How can a nanobody grip a surface where aromatic helices meet loops rich in polar and charged groups? It has to cover greasy rings while finding partners for the polar atoms it buries. The target here is a DinB family protein from Chryseobacterium.

Target: MIPSINGLANILKLNEKLFINALENITHEHTNDRLSEHNNPVNWLTNHILWGRYEILNLLGKSNETNPYTDLFKNFKPYDEEIEFNQIEYIKEEWSKMVLLISEALETATEEQLAEEPKSVTPMGIPTKFGNLSFLVWHENYHLGQLAFLKKYYTEEAMKFF

Starting nanobody: QVQLVETGGGSVQAGDSLTLSCAASERISSFFLMGWYRQVPGKEREPVAALNSFEFNINYADSVEGRFTISRDNAKNTMYLRMSSLKPEDTAVYYCAATNDIDFGGEFDYWGQGTQVTVSS

This is the structural model for those sequences.
């Protein structure tokens, strides 16, 4: 693994366990529930975090992988109760797959690849694939924090660090 | 305050092309989602095209797919809608919209005043 991404890779590795820990004791009833009309629920957050993992894989990828979660987030409006999000058990299976694929992609990433211009620049404003990787890692942590809050709210137990 | 200003509207004949521009007072790279909406008098505003800023994911309404192209130029702080093979049913007021809401599920925070497009048969 090239040294320039060690910090980002360590965060992604920590999140492998934290995502699963955030879902401990979350029930089906919790996944559809919203605290108000303003927050994204567990089903939205889990699917959106998977969307982000596929974006990271595509960014690092030597494969032409499509993002299977893109259509869930093409809506031009707030959380849509009519969307059928993938359920937690399927999400956990997909997460296990992404853990392995992301780890392999990080091991083979090169400085030349990460210095390439991306198709679009994120709000972070760094016009390289490294800049996009940095934003997507931040994005995952942002939504994981929202998920951890809901986990503690619904189960009265915090997301465990181990 | 964020300002969005549409230009490029006008009257054209069916089959013609027209390009709309949306100039922003802030860096357009700071928006997570930008898009075009249109409204026919007496009807609700409807989505036309949208673009997600960091993966360059583009979505089109079925009625315009293959004829319209959304794009942006970060250096000019401008979003575009290139409309080709225009039809009379494309006649509407066109609005640009943007949001910097990280959740992507929020309403658009910012709207332009609109520009009229009229397509004659």
């Amino acid at each position: 693994m090239i040294p320039s991404i060690n910090g980002l890779a360590n965060i992604l590795k920590l999140n492998e366990k934290l995502f699963i820990n955030a879902l401990e004791n979350i029930t089906h009833e919790h996944t559809n529930d919203r605290l108000s009309e303003h927050n994204n629920p567990v089903n939205w957050l889990t699917n959106h975090i998977l969307w982000g993992r596929y974006e990271i894989l595509n960014l690092l990828g030597k494969s032409n992988e499509t993002n299977p979660y893109t259509d869930l987030f093409k809506n031009f409006k707030p959380y849509d109760e009519e969307i059928e999000f993938n359920q937690i058990e399927y999400i956990k299976e997909e997460w296990s797959k992404m853990v392995l694929l992301i780890s392999e992609a990080l091991e083979t990433a090169t400085e030349e690849q990460l210095a390439e211009e991306p198709k679009s620049v994120t709000p972070m404003g760094i016009p390289t694939k490294f800049g996009n990787l940095s934003f997507l890692v931040w994005h995952e942590n942002y939504h994981l924090g929202q998920l951890a809050f809901l986990k503690k709210y619904y189960t009265e137990e915090a997301m465990k660090f181990f | 305050q964020v300002q969005l200003v549409e230009t490029g509207g006008g009257s054209v004949q069916a089959g013609d092309s027209l390009t709309l521009s949306c100039a922003a007072s802030e860096r357009i790279s700071s928006f997570f989602l930008m898009g075009w909406y249109r409204q026919v008098p007496g009807k609700e505003r409807e989505p036309v095209a949208a673009l997600n800023s960091f993966e360059f994911n583009i979505n089109y309404a079925d009625s315009v797919e293959g004829r319209f192209t959304i794009s942006r130029d970060n250096a000019k702080n401008t979003m575009y809608l290139r409309m080709s093979s225009l039809k009379p049913e494309d006649t509407a007021v066109y609005y640009c919209a943007a949001t910097n809401d990280i959740d992507f599920g929020g309403e658009f925070d910012y709207w332009g005043q609109g520009t009229q497009v009229t397509v004659s048969s």

Every structure and binding verdict below comes from computation, not experiment. Numbering runs sequentially along each chain rather than by an antibody scheme. Each trial modifies the best design so far, called the parent. Substitutions are always in the binder, and the residues they touch are the target's.

Problem 1. Binder Ser30 grazes Pro123, and Ala50 rests on Phe76. What is the expected binding outcome of S30R with A50H?

Solution. Predicted binding is about the same, so the parent stays. The pose shifts, Arg30 still only grazes Pro123, and His50 trades Phe76 for a faint contact with Asn75. Neither larger side chain appears to find useful work.

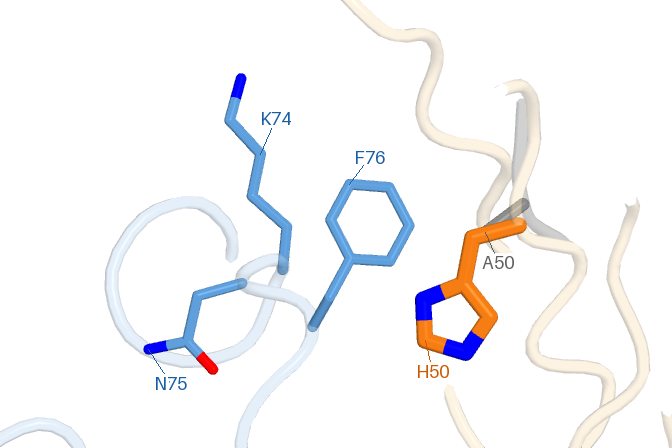
A50H near target Lys74, Asn75 and Phe76, with the old side chain gray, the new orange and the target blue. These views use one predicted model apiece and draw its polar contacts as dashes; the text goes by what most predictions agree on, which may be fewer bonds.

Problem 2. In CDR1, Phe32 lies against Pro123 and Phe135, while Leu33 has no steady partner. Is predicted binding impaired by F32V with L33A?

Solution. No, it is predicted to improve, and this becomes the parent. Neither new residue holds a contact, so local chemistry does not explain the gain. A shift in pose, bringing binder Phe54 against target Pro123 and Trp138, may contribute.

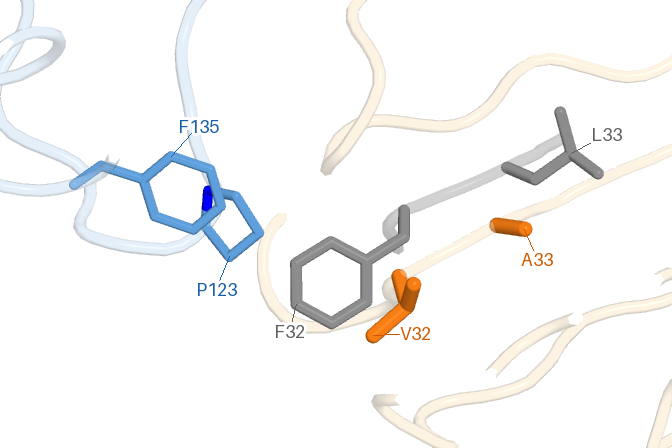
F32V and L33A with target Pro123 and Phe135.

Problem 3. Binder Ser29 brushes Pro123, Gly105 skims Lys77 to Tyr79, and Val32 and Phe108 lack steady contacts. Is weaker binding predicted for S29Y, V32F, G105R and F108Y together?

Solution. No, better binding is predicted, and all four carry forward. Tyr29 covers Val121 and Gly125, Phe32 regains Pro123 and Phe135, and Tyr108 stays unengaged. Arg105 hydrogen-bonds to Asn40 and lies against Trp44 and Tyr79, despite the target's nearby positive Arg34. Broader coverage plausibly helps, but no single substitution can be credited.

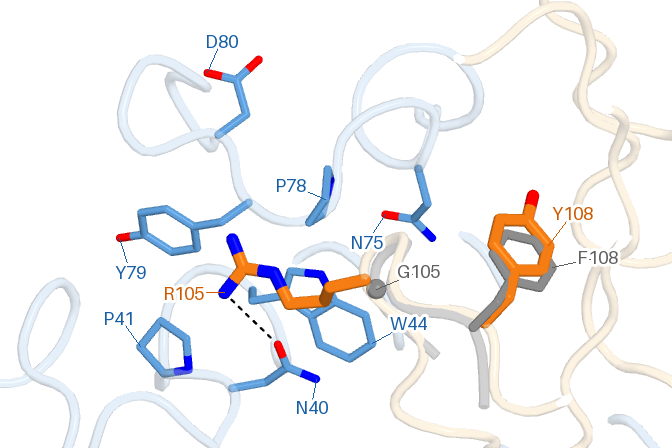
G105R and F108Y with target Asn40, Trp44, Asn75 and Tyr79.

Problem 4. Binder Asn57 touches Thr70, and Arg105 spans Asn40, Trp44 and Tyr79. Are N57A and R105I expected to make the binder stick better?

Solution. No, predicted binding stays roughly level, and the parent is kept. Ala57 barely reaches Lys74, while Ile105 settles against His38, Asn39 and Asn40. New packing and relief from charge repulsion may offset the lost hydrogen bond.

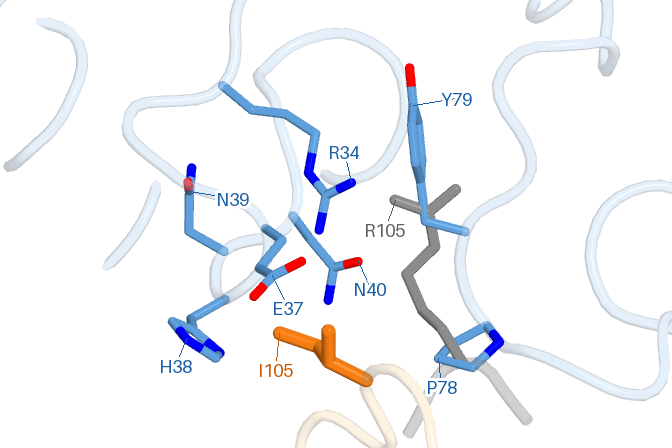
R105I with target Arg34, His38, Asn39 and Asn40.

Problem 5. In CDR3, Asp103 hydrogen-bonds to Tyr142 and Gln146, and through its backbone to Asn40. Its neighbour Phe104 leans on Asn75. Is D103L with F104E an upgrade?

Solution. No, it is a large predicted downgrade and is discarded. No reliable pose emerges, so new contacts cannot be read. Leucine's side chain cannot accept hydrogen bonds, a plausible cost, though Glu104 may share the blame.

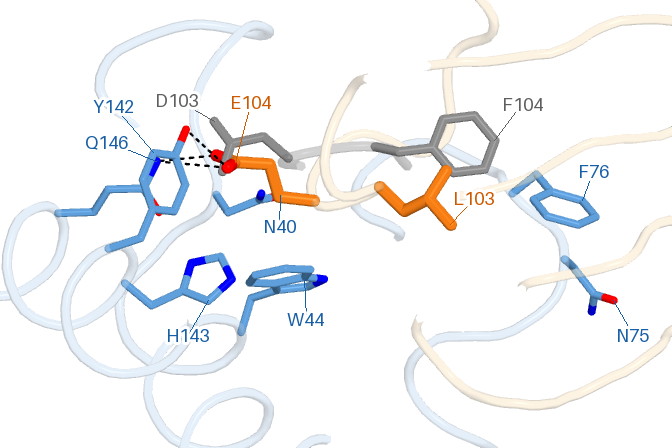
D103L and F104E with target Asn40, Asn75, Tyr142 and Gln146.

Problem 6. Binder Phe32 meets Pro123 and Phe135, and Phe104 meets Asn75. Would you expect F32Y with F104I to destabilise the complex?

Solution. Yes, the modelled complex is less stable, and the parent stands. Tyr32 only grazes His139, and Ile104 only grazes Lys77 and Pro78. The added hydroxyl may suit the nonpolar patch poorly, but both positions lose packing.

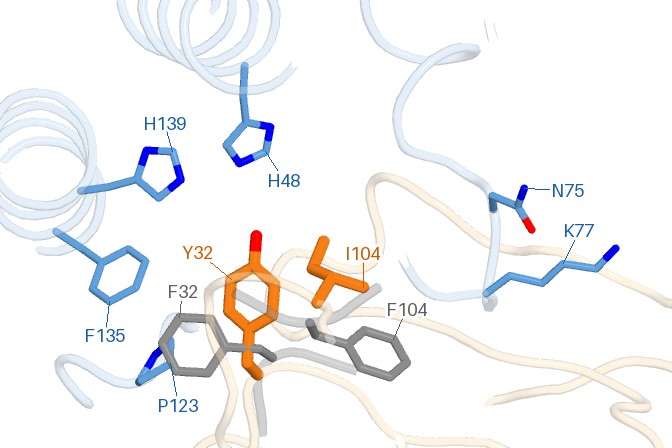
F32Y and F104I with target Asn75, Lys77, Pro123, Phe135 and His139.

Problem 7. Binder Asn59 sits on Lys74 and Phe76, while Asp103 bonds to Asn40, Tyr142 and Gln146. What is the expected outcome of N59Q with D103S?

Solution. Predicted binding is diminished, so neither is kept. Gln59 retains both partners, whereas Ser103 barely reaches Asn40 and Gln146. Serine seems too short to stand in for the carboxylate.

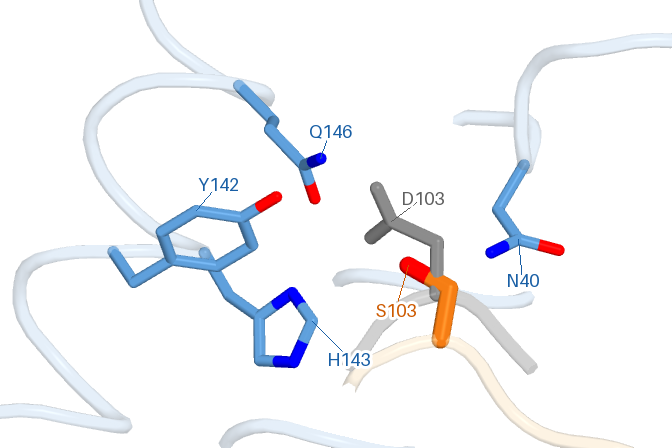
D103S with target Asn40, Tyr142 and Gln146.

Problem 8. Binder Phe56 touches Glu55 and Ser120, and Ile102 nestles against Trp138, His139 and Tyr142. Is modelled binding impaired by F56M with I102N?

Solution. Yes, predicted binding weakens, and the parent remains. Met56 keeps only Ser120, and Asn102 loses His139. A polar amide is probably a poorer match than isoleucine for this aromatic wall, though the pair is not separated.

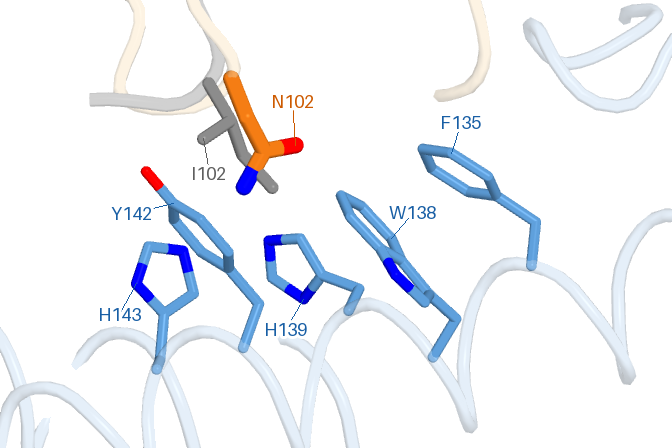
I102N with target Trp138, His139 and Tyr142.

Problem 9. In CDR2, the binder's Glu55 brushes Ser120, while Phe56 touches Ser120 and the target's own Glu55. Is weaker binding expected from E55D with F56G?

Solution. No, the prediction improves, giving a new parent. Asp55 meets Trp51 and makes a backbone hydrogen bond to Lys119, although it sits near the like-charged target Glu55. Gly56 makes little contact, but binder Ser53 regains a backbone bond to Ser120. Smaller residues may let the loop settle more comfortably.

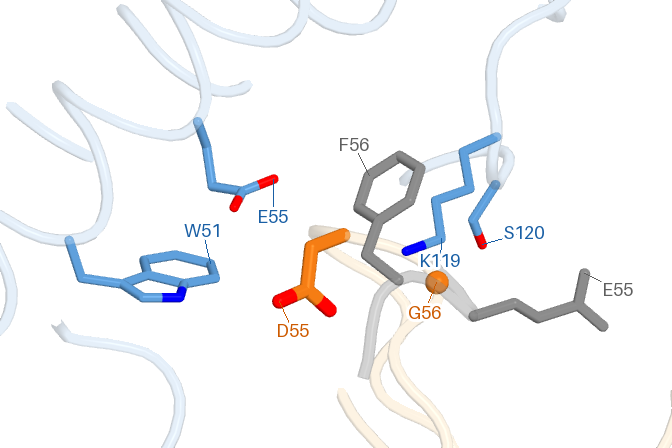
E55D and F56G with target Trp51, Glu55, Lys119 and Ser120, the old binder overlaid on the new pose.

Problem 10. Binder Asp55 contacts Trp51, Glu55 and Lys119, and Asp103 holds its three polar partners. Are D55Y and D103S predicted to make the binder stick better?

Solution. No, computed binding is much worse, and both are dropped. Tyr55 finds His48, Trp51 and Phe73, but the Lys119 bond goes, as does binder Ser53's bond to Ser120. Ser103 bonds only to Asn40. The new aromatic packing apparently cannot repay these polar losses.

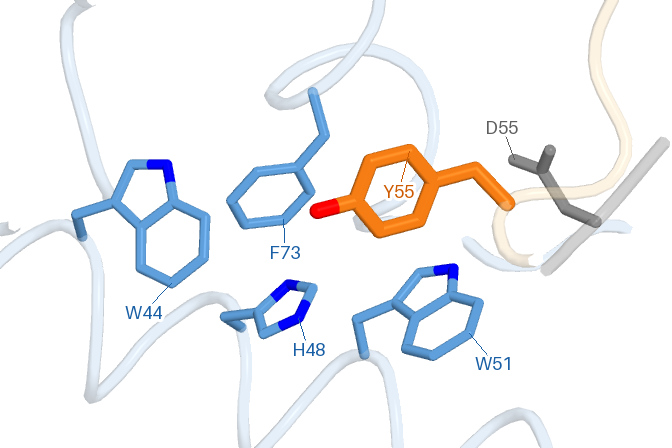
D55Y with target His48, Trp51 and Phe73, the old binder overlaid on the new pose.

Problem 11. Binder Phe54 sits among Trp51, Pro123, Phe135 and His139, and Asp55 lies near target Glu55. Is F54L with D55N an upgrade?

Solution. Yes, a predicted upgrade, and it becomes the parent. Leu54 keeps all those partners except His139, while Asn55 hydrogen-bonds to target Glu55. Replacing repulsion with an amide donor is a likely reason, though leucine may also contribute.

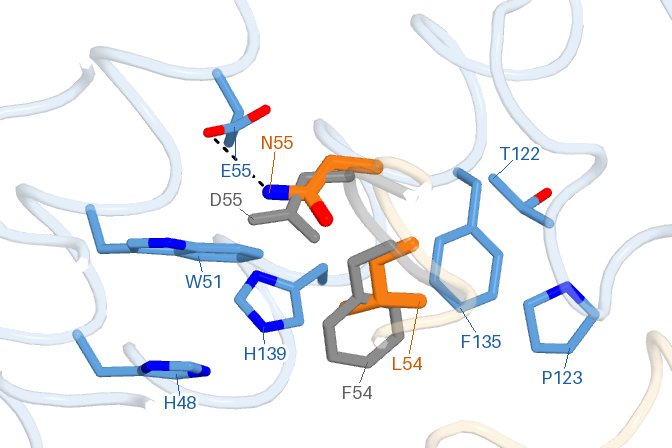
F54L and D55N with target Trp51, Glu55, Pro123 and Phe135.

Problem 12. Binder Ser53 makes a backbone bond to Ser120, and Asp103 engages Asn40, Tyr142 and Gln146. Would you expect S53N with D103V to destabilise the complex?

Solution. Yes, the prediction is far worse, so the parent holds. Asn53 preserves the backbone bond, but Val103 merely grazes its three neighbours. The lost hydrogen bonds at 103 are again the likely cause.

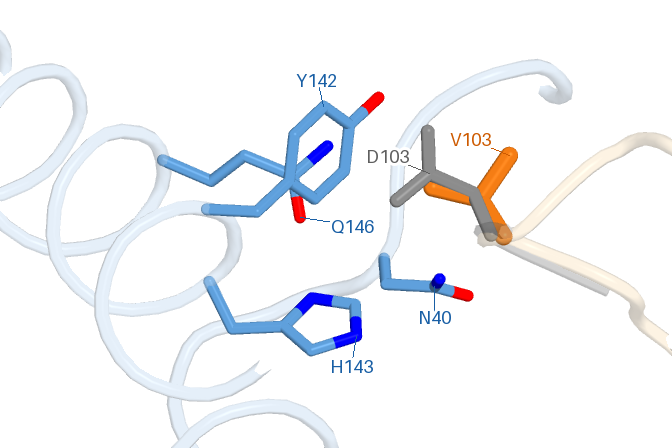
D103V with target Asn40, Tyr142 and Gln146.

Problem 13. Binder Asn55 bonds to target Glu55, while Arg105 lies against Arg34 and bonds to Asn40 and the Tyr79 backbone. What is the expected outcome of N55E with R105S?

Solution. Computed binding is greatly diminished, and neither carries forward. The binder's Glu55 bonds to Trp51 but brings back like-charge repulsion, while Ser105 only skims Lys77 and Pro78. Binder Tyr37 also loses its bond to the Phe76 backbone. Either substitution could be costly.

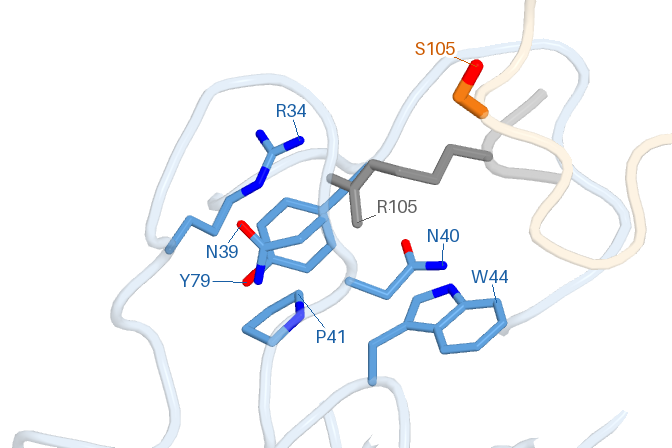
R105S with target Arg34, Asn40 and Tyr79.

Problem 14. Binder Ala33 touches Asn75, and Arg105 contacts Arg34, Asn40 and Tyr79. Is computed binding impaired by A33T with R105E?

Solution. Yes, it is predicted to weaken, leaving the parent in place. Thr33 keeps Asn75, but Glu105 retains only the backbone bond to Tyr79 and forms no salt bridge with Arg34. Since isoleucine was tolerated here, packing may matter more than charge.

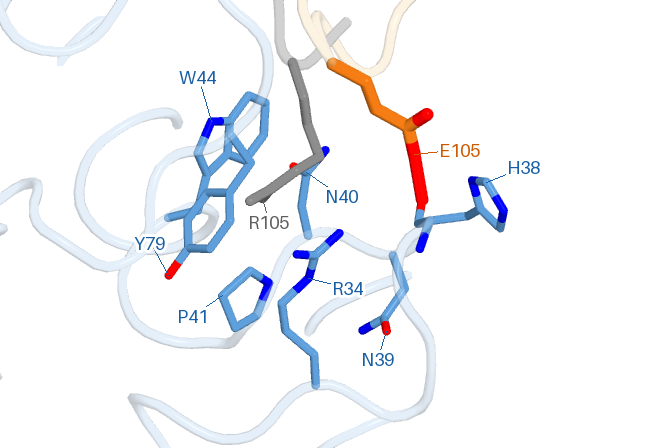
R105E with target Arg34, Asn40 and Tyr79.

Problem 15. Binder Tyr29 covers Val121 and Gly125, and Phe32 covers Pro123 and Phe135. Is weaker binding predicted for Y29F with F32N?

Solution. Yes, far weaker binding is predicted, and both are discarded. Neither new residue keeps a steady contact, and binder Asn55 loses its bond to target Glu55. Losing both CDR1 footholds together may explain the drop.

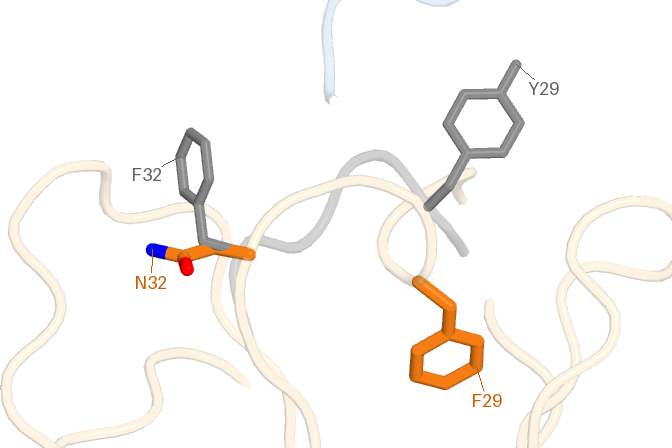
Y29F and F32N, the old binder overlaid on the new pose, with no target residue near enough to draw.

The best design comes from trial 11 and is predicted to bind far better than the start, with a confidently modelled interface. It carries S29Y, L33A, F54L, E55N, F56G, G105R and F108Y.

Final nanobody: QVQLVETGGGSVQAGDSLTLSCAASERIYSFFAMGWYRQVPGKEREPVAALNSLNGNINYADSVEGRFTISRDNAKNTMYLRMSSLKPEDTAVYYCAATNDIDFRGEYDYWGQGTQVTVSS

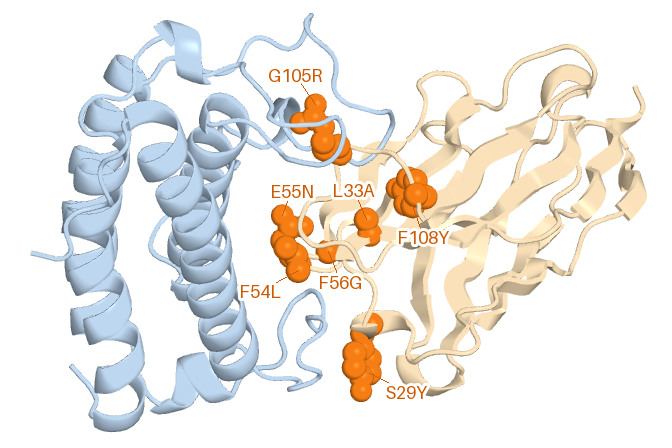
The final complex, target pale blue and binder pale orange, with side chains that differ from the start as orange spheres.

What does this target want? The predictions most consistently favor aspartate at binder position 103, facing target Asn40, Tyr142 and Gln146. Every design replacing it fares worse, though always with a second substitution present. They favor nonpolar side chains against the target's rings: Phe32 and Leu54 at Pro123 and Phe135, and Ile102 along Trp138, His139 and Tyr142. Binder Tyr29 extends the cover to Val121, while Tyr37, Pro47, Ala50 and Asn59 surround target Phe76.

The predictions also favor a neutral amide at binder position 55, opposite the target's glutamate, with glycine next to it. Position 105 suits a side chain that packs against the Asn40 loop, such as arginine or isoleucine. They argue against added polarity at 32 or 102, serine or glutamate at 105, and a return to an acid at 55, though each of these lessons rests on combined substitutions.